# Fitting a nanobody to the helices of CRRSP14

How does a binder grip a surface where charged and polar side chains lie among leucines and valines? Covering nonpolar atoms is favorable, but polar groups that lose their water need new partners. This mostly helical site on putative cysteine-rich repeat secretory protein 14 (CRRSP14), from *Arabidopsis thaliana*, poses that problem to a nanobody.

Target sequence: LNMNNPYLYHKCSANQGEYKLGSLYKKSLDSGIQQLSKDNEVFRGGFVYMDHTDPNGTLRVYITFQCRGDIYGSHCRSCFATARAELFKRCPRDKAAIIWYDQCFLEFSSISTGGKINYDDNICIDTARARPNAKTHTGDDSVLEFLRLFENLTNIAVTKRNNFVKDVEKPALYAAGEKRFGNKKIYVMVQCTHDLTPRACVECVNHNVRQFQDCYEDKPVGLKKGARVLGRSCNFRFERYPFVNAKTSPNYLKF

Starting nanobody: QVQLQESGGGLVQAGGSLRLSCTTSGFTFSYYAFSWFRQAPGEEREFVGAISLSGENTDYADSVKGRFTISRDNAKNTFYLQMNSLKTEDTAVYYCAADRGYVFWYNSSRYDYWGQGTQVTVSS

Here is the predicted structure of the unmutated complex.
Amino acid sequence: LNMNNPYLYHKCSANQGEYKLGSLYKKSLDSGIQQLSKDNEVFRGGFVYMDHTDPNGTLRVYITFQCRGDIYGSHCRSCFATARAELFKRCPRDKAAIIWYDQCFLEFSSISTGGKINYDDNICIDTARARPNAKTHTGDDSVLEFLRLFENLTNIAVTKRNNFVKDVEKPALYAAGEKRFGNKKIYVMVQCTHDLTPRACVECVNHNVRQFQDCYEDKPVGLKKGARVLGRSCNFRFERYPFVNAKTSPNYLKF
Amino acid sequence: QVQLQESGGGLVQAGGSLRLSCTTSGFTFSYYAFSWFRQAPGEEREFVGAISLSGENTDYADSVKGRFTISRDNAKNTFYLQMNSLKTEDTAVYYCAADRGYVFWYNSSRYDYWGQGTQVTVSS
Repeated sequence: LNMNNPYLYHKCSANQGEYKLGSLYKKSLDSGIQQLSKDNEVFRGGFVYMDHTDPNGTLRVYITFQCRGDIYGSHCRSCFATARAELFKRCPRDKAAIIWYDQCFLEFSSISTGGKINYDDNICIDTARARPNAKTHTGDDSVLEFLRLFENLTNIAVTKRNNFVKDVEKPALYAAGEKRFGNKKIYVMVQCTHDLTPRACVECVNHNVRQFQDCYEDKPVGLKKGARVLGRSCNFRFERYPFVNAKTSPNYLKF
Repeated sequence: QVQLQESGGGLVQAGGSLRLSCTTSGFTFSYYAFSWFRQAPGEEREFVGAISLSGENTDYADSVKGRFTISRDNAKNTFYLQMNSLKTEDTAVYYCAADRGYVFWYNSSRYDYWGQGTQVTVSS
């Protein structure tokens, strides 16, 4: 199986403090992660926000896990296992931490953020393999076509349910697609954490995409070849090559 | 410099209609998404409705859905709010706002460009 799932980034959030090994916080965190690992519905649906507490109700740990919108089942579970191992290895004592992989992310926190956009950390990942001397700026007419593509995908993400997950009427908050521009194709994805409302997802993606300009304004080659911006509540990506499985992407769009 | 100017406000009886216009200058109209907000005395600005850069995507506050319609005319650099079946609770100063991007914001604090406002008063 040629499922490439590279590590992308992680953050240990010092502002929520540290826990001691053996503490009640660590025990509650481990218990919540273990409960998540056993829940087949998480990996079937690709998302969970868990408000987990110790038996006495004195400590709360909040855990978020989400697979990319085309990743389900065993592939989603495999990404969770990888993310779990690396997150604790990289952030061994922080009360809050997040790790992003190509196919999923895992986050825990001592502070509840369920259902709210977290605007902290918008991480630009330069995935482009630029051709020498290739230059295009997003400030010309092609910018309008680019923006229209993201507008269409955003609308699909917030209006269309996930047709691969039964009995869920909420919009998928994910869309991917492709568009031909002359003799070239652009492949695009947007995704929000599934605990957001549709309108919060629009706000999150709108904010996230704008960070793109800040990341690449002085590096026009990267913009022309591909980009992704990771956020805690949403992310987007575009490439000159396919990077999601169109057959398992809900509501996949060809323009 | 960027300017937005509302027009079309006034006094109307409940059940009546008004059409607001927002005329723009100082930027390339087709690069912008637009929203209408309203503010009654002593209240915060409230989202009314918005239209995307392409004009193909709109959204409305639940309180006005089905009664208000937003449109844009790129040839005239003008953005409209058609208000039908007006109610006394629609009484407010109506503002247009613009943002450079592909979609609109629901949060008024995200907009940097605003019109001066036009008063709409709906009498019973």

All structures and binding effects here come from computation rather than measurement. Residues are numbered sequentially along each chain, not by an antibody scheme. Each variant is compared with the working design, meaning the best so far.

## Alanine in place of Arg110

How does this CDR3 substitution alter the interaction with the target?

The predicted interaction is greatly diminished. Arg110 hydrogen-bonds to the target's Tyr119 and His207 and rests against the histidine. With alanine, the nanobody has no reliable modelled placement, suggesting that the long polar side chain helps anchor it. Arginine stays.

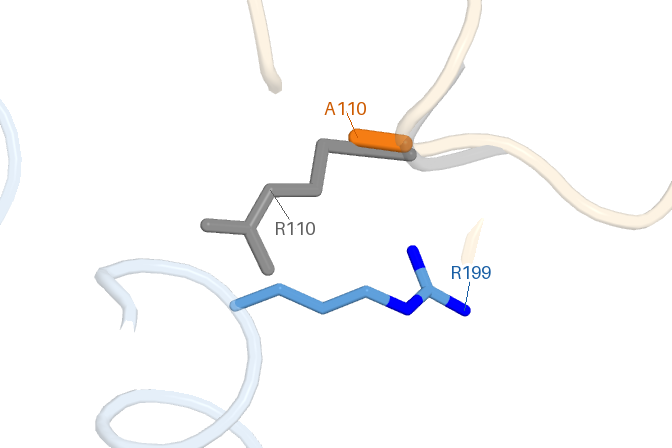
Alanine (orange) in place of Arg110 (gray), with target Arg199 (blue) and the old binder overlaid on the new pose. These views use one predicted model apiece and draw its polar contacts as dashes; a bond that most other predictions lack is treated as absent in the text.

## Lysine in place of Leu53

Would lysine at this CDR2 position strengthen the grip?

No, the modelled grip is much weaker. Leu53 grazes the target's Leu144, Leu147, Arg148 and Glu151, whereas the lysine variant finds no convincing orientation. A positive charge may be unwelcome beside the leucines and arginine, despite the nearby glutamate. Lysine is set aside.

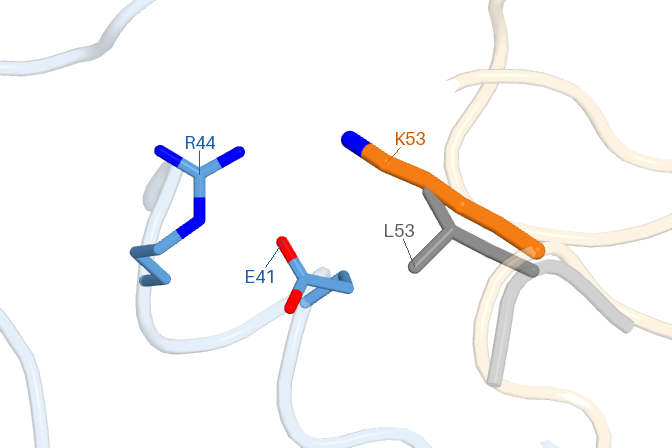
Lysine in place of Leu53, with target Glu41 and Arg44 and the old binder overlaid on the new pose.

## Isoleucine in place of Ser30

Does this CDR1 substitution make a better binder, a worse one or an equivalent?

A roughly equivalent one, by prediction. Ser30 has no lasting target contact, and isoleucine only brushes the target's Leu144. Gains and losses elsewhere may cancel: for example, binder Tyr31 engages target Asp140, while binder Asn57 loses its hydrogen bond to target Asn155. Serine remains.

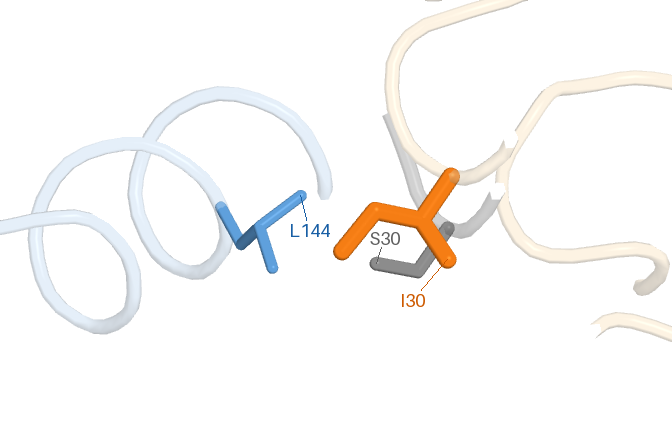
Isoleucine in place of Ser30, with target Leu144.

## Tryptophan in place of Asn107

What does tryptophan at this CDR3 position do to the interaction?

It sharply diminishes the computed interaction. Asn107 hydrogen-bonds through its backbone to the target's Glu203, and with tryptophan no dependable binding arrangement emerges. Tryptophan has the same backbone atoms, so its bulk may instead disturb the loop's shape. Asparagine is kept.

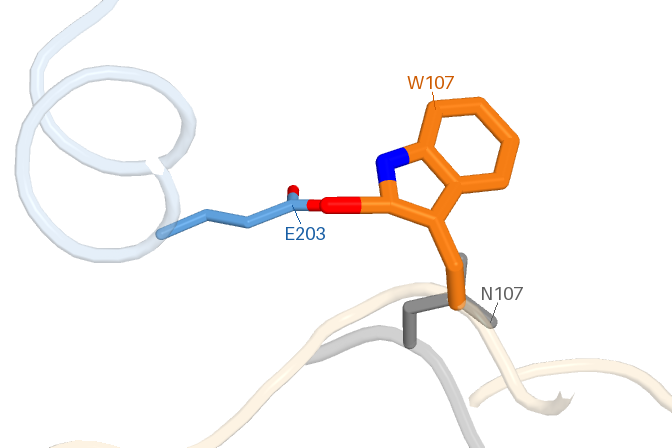
Tryptophan in place of Asn107, with target Glu203.

## Tryptophan in place of Leu53

Would tryptophan here in CDR2 tighten the nanobody's hold?

Yes, it strengthens predicted binding. Where leucine only skims the target, tryptophan lies against Leu144, Leu147 and Arg148 and hydrogen-bonds to Glu151. Its broad ring and NH group appear to suit this mixed patch, although binder Ser54 and Tyr102 each give up some contact. Trp53 enters the working design.

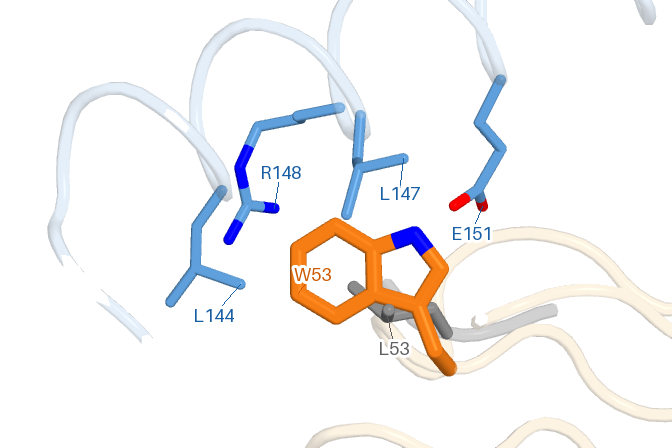
Tryptophan in place of Leu53, with target Leu144, Leu147, Arg148 and Glu151.

## Histidine in place of Val103

Is the binder better, worse or equivalent with histidine at this CDR3 position?

About equivalent, as modelled. In the working design, Val103 touches the target's Asn206 and Val209. Histidine instead meets target Thr154 and Val202, with a backbone hydrogen bond to Asn206. Binder Tyr102 gains contacts while Trp53 loses touch with target Leu144, in what looks like an even trade. Histidine is not adopted.

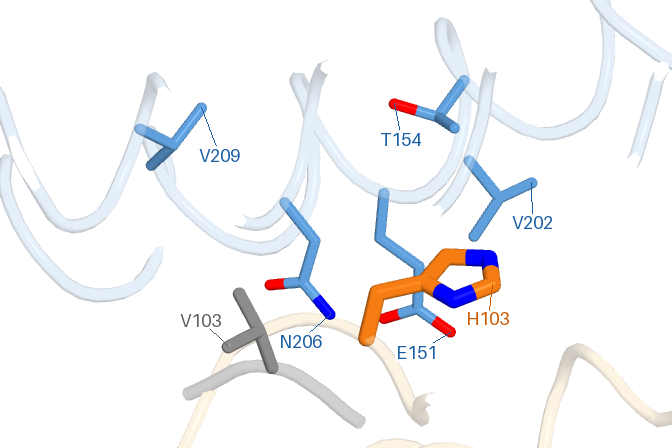
Histidine in place of Val103, with target Glu151, Thr154, Val202, Asn206 and Val209.

## Tyrosine in place of Val103

How does tyrosine at the same position change the interaction?

The predicted interaction is enhanced. Valine's contacts with target Asn206 and Val209 give way to contacts with Glu151, Thr154 and Val202. The longer aromatic side chain seems to span these helical stretches well enough to outweigh a lost salt bridge between binder Glu56 and target Arg148. Tyr103 is carried forward.

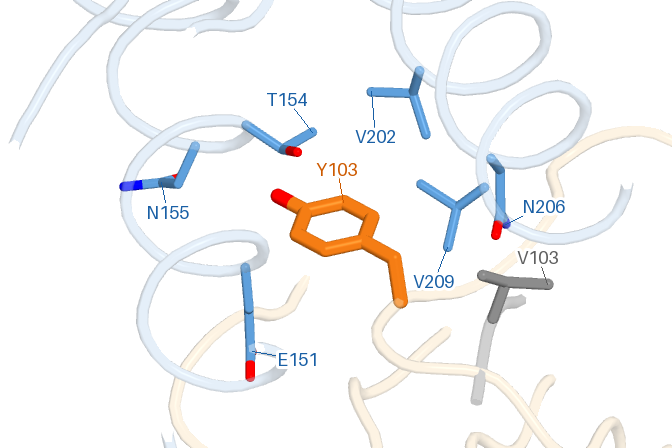
Tyrosine in place of Val103, with target Glu151, Thr154, Asn155, Val202, Asn206 and Val209.

## Glutamine in place of Gly101

Would this CDR3 substitution strengthen the grip?

No, it probably weakens the predicted grip. Glycine makes no persistent contact, while glutamine leans on the target's Asn206, and binder Tyr102 and Tyr103 gain hydrogen bonds. These added contacts do not explain the likely decline. The working design is unchanged.

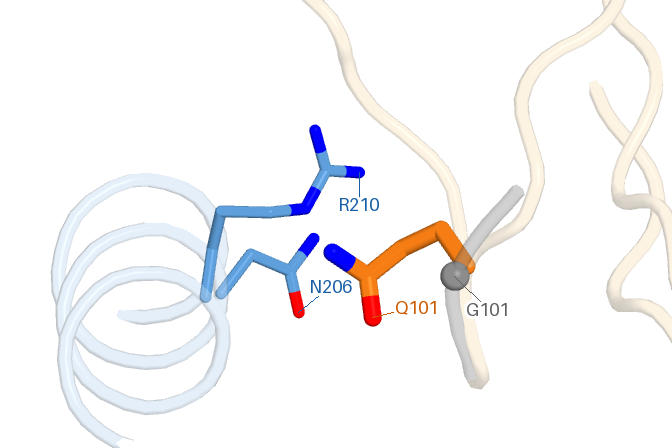
Glutamine in place of Gly101, with target Asn206 and Arg210.

## Glutamate in place of Tyr106

Does glutamate at this CDR3 position give a better, worse or equivalent binder?

A far worse binder is predicted. Tyr106 covers the target's Arg199, Val202 and Glu203, and its backbone hydrogen-bonds to Glu203. The glutamate variant cannot be placed with confidence, plausibly because it removes the ring and brings a negative charge near that target glutamate. Tyrosine stays.

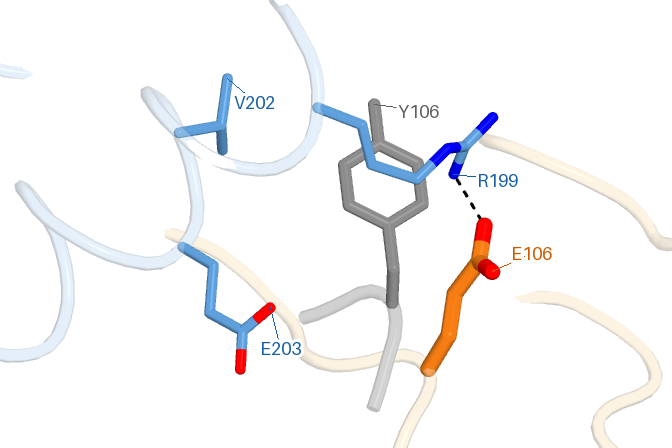
Glutamate in place of Tyr106, with target Arg199, Val202 and Glu203.

## Serine in place of Gly101

How does serine here in CDR3 affect the interaction?

It enhances the computed interaction. Serine hydrogen-bonds to the target's Asn206, where glycine has no stable contact, and binder Tyr103 settles against target Asn155. A small hydroxyl side chain apparently supplies a polar partner without crowding the loop. Ser101 joins the working design.

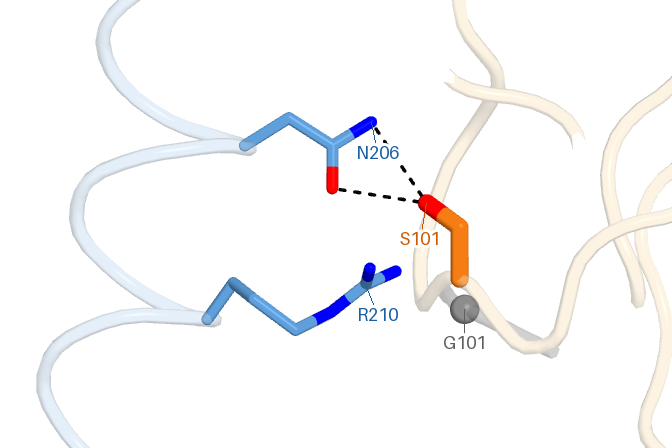
Serine in place of Gly101, with target Asn206 and Arg210.

## Asparagine in place of Trp105

Would asparagine at this CDR3 position make the hold firmer?

No, the expected hold is far weaker. Trp105 spreads over the target's Glu203, Asn206 and His207, but asparagine touches and hydrogen-bonds to Asn206 alone. Binder Arg100 and Ser101 also lose hydrogen bonds to the target. The new polar contact seems a poor exchange for a broad ring, and tryptophan is retained.

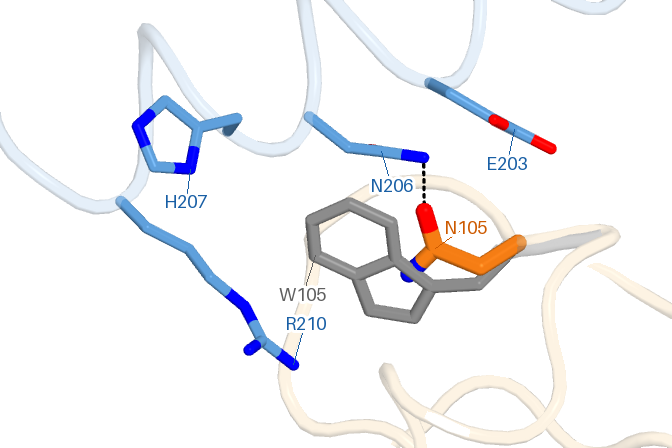
Asparagine in place of Trp105, with target Glu203, Asn206, His207 and Arg210.

## Aspartate in place of Tyr103

Is this CDR3 variant a better binder, a worse one or an equivalent?

A much worse one, by prediction. Tyr103 now sits against the target's Glu151, Thr154, Asn155 and Val202 and hydrogen-bonds to Asn155. Aspartate leaves the complex without a trustworthy arrangement. It is presumably too short to span the patch and may repel target Glu151. Tyrosine remains.

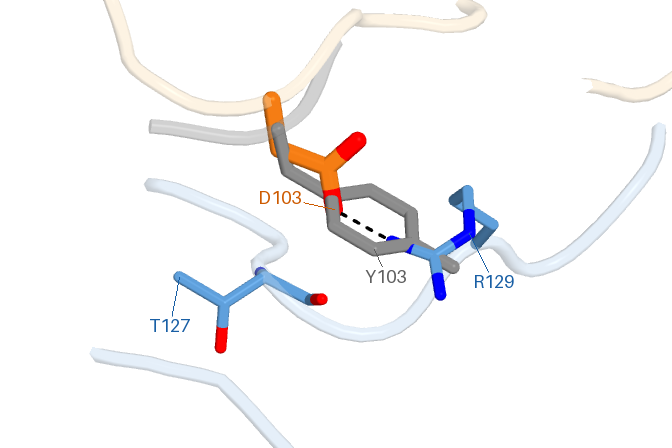
Aspartate in place of Tyr103, with target Thr127 and Arg129 and the old binder overlaid on the new pose.

## Tyrosine in place of Trp105

How does this exchange of rings in CDR3 alter the interaction?

It leaves the predicted interaction essentially unaltered. Like tryptophan, tyrosine covers the target's Glu203, Asn206 and His207, which suggests that either ring can serve. It adds hydrogen bonds to the side chain and backbone of His207, perhaps offset by losses such as binder Arg100's backbone bond to target Arg210. The working design keeps tryptophan.

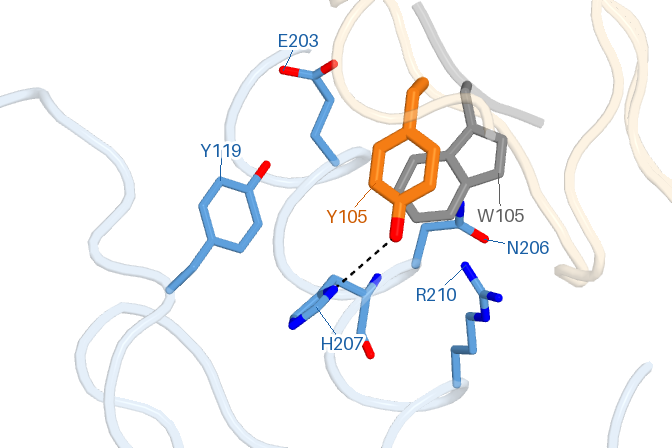
Tyrosine in place of Trp105, with target Tyr119, Glu203, Asn206, His207 and Arg210.

## Alanine in place of Tyr103

Would alanine here in CDR3 strengthen the grip?

No, it greatly weakens the modelled grip. Alanine touches only target Asn206, giving up tyrosine's contacts with Glu151, Thr154, Asn155 and Val202. Binder Arg100 and Ser101 lose hydrogen bonds too. Since alanine adds no charge, losing tyrosine's reach appears costly in itself. Tyrosine is kept.

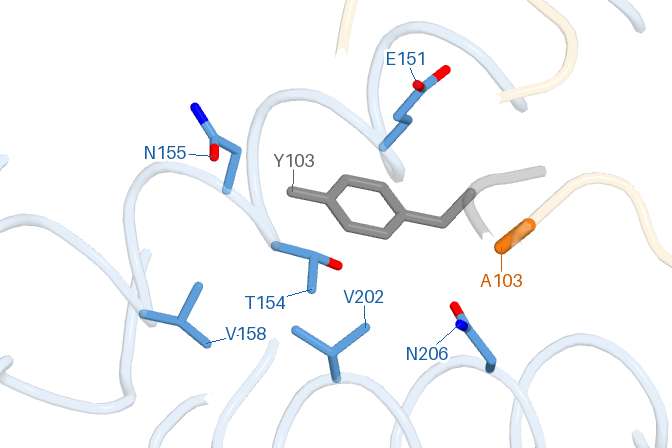
Alanine in place of Tyr103, with target Glu151, Thr154, Asn155, Val158, Val202 and Asn206.

## Tryptophan in place of Ser101

Is the binder better, worse or equivalent after this CDR3 substitution?

Worse, as computed. Tryptophan reaches the target's Val143 and Leu147 but forfeits serine's hydrogen bond to Asn206. Next door, binder Tyr102 loses its contact with target Glu151 and its hydrogen bond to Thr154, so the added bulk may displace it. Serine stays.

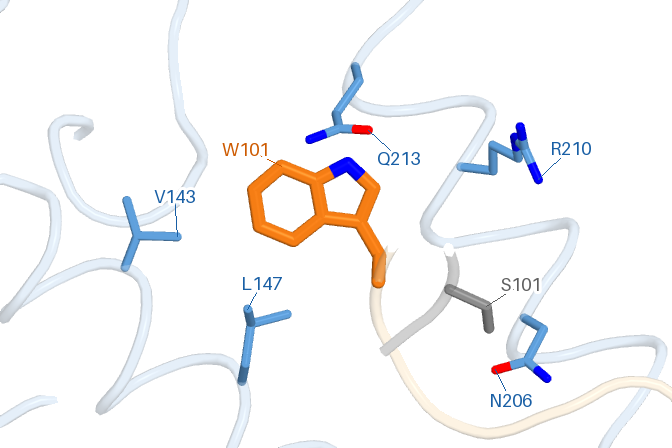
Tryptophan in place of Ser101, with target Val143, Leu147, Asn206, Arg210 and Gln213.

## Trp53, Ser101 and Tyr103 together

The best design of the series has tryptophan in place of Leu53, serine in place of Gly101 and tyrosine in place of Val103. It is predicted to bind far better than the start, and its interface is modelled with confidence.

Final sequence: QVQLQESGGGLVQAGGSLRLSCTTSGFTFSYYAFSWFRQAPGEEREFVGAISWSGENTDYADSVKGRFTISRDNAKNTFYLQMNSLKTEDTAVYYCAADRSYYFWYNSSRYDYWGQGTQVTVSS

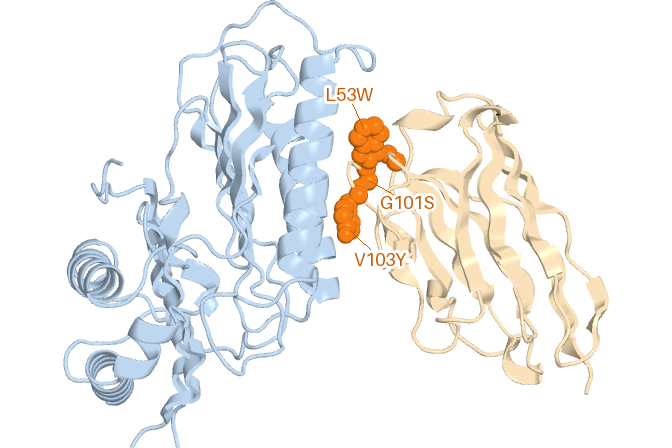
The whole final complex, with the target pale blue, the binder pale orange and side chains that differ from the start as orange spheres.

## What does this target want from a binder?

The predictions favor aromatic side chains that cover the helices while offering partners to their polar groups. On the binder, that means tryptophan at 53 for the target's Leu144 to Glu151 patch, tyrosine at 103 reaching from target Glu151 to Val202, tryptophan or tyrosine at 105 over target Asn206 and His207, and tyrosine at 106 along target Arg199 to Glu203.

They also favor a small hydrogen-bonding serine at binder position 101, and keeping Asn107 and Arg110. Binder Tyr102 lies across the modelled site, and binder Asp59 and Asp99 form salt bridges with target Arg199 and Arg210, respectively, though no variant tests these positions.

The predictions disfavor lysine at binder position 53, acidic side chains at 103 or 106, small replacements for the rings at 103 or 105, and bulk at 101 or 107. Extra contacts alone do not ensure better predicted binding: a side chain seems to help when both its size and its polarity match the surface it meets.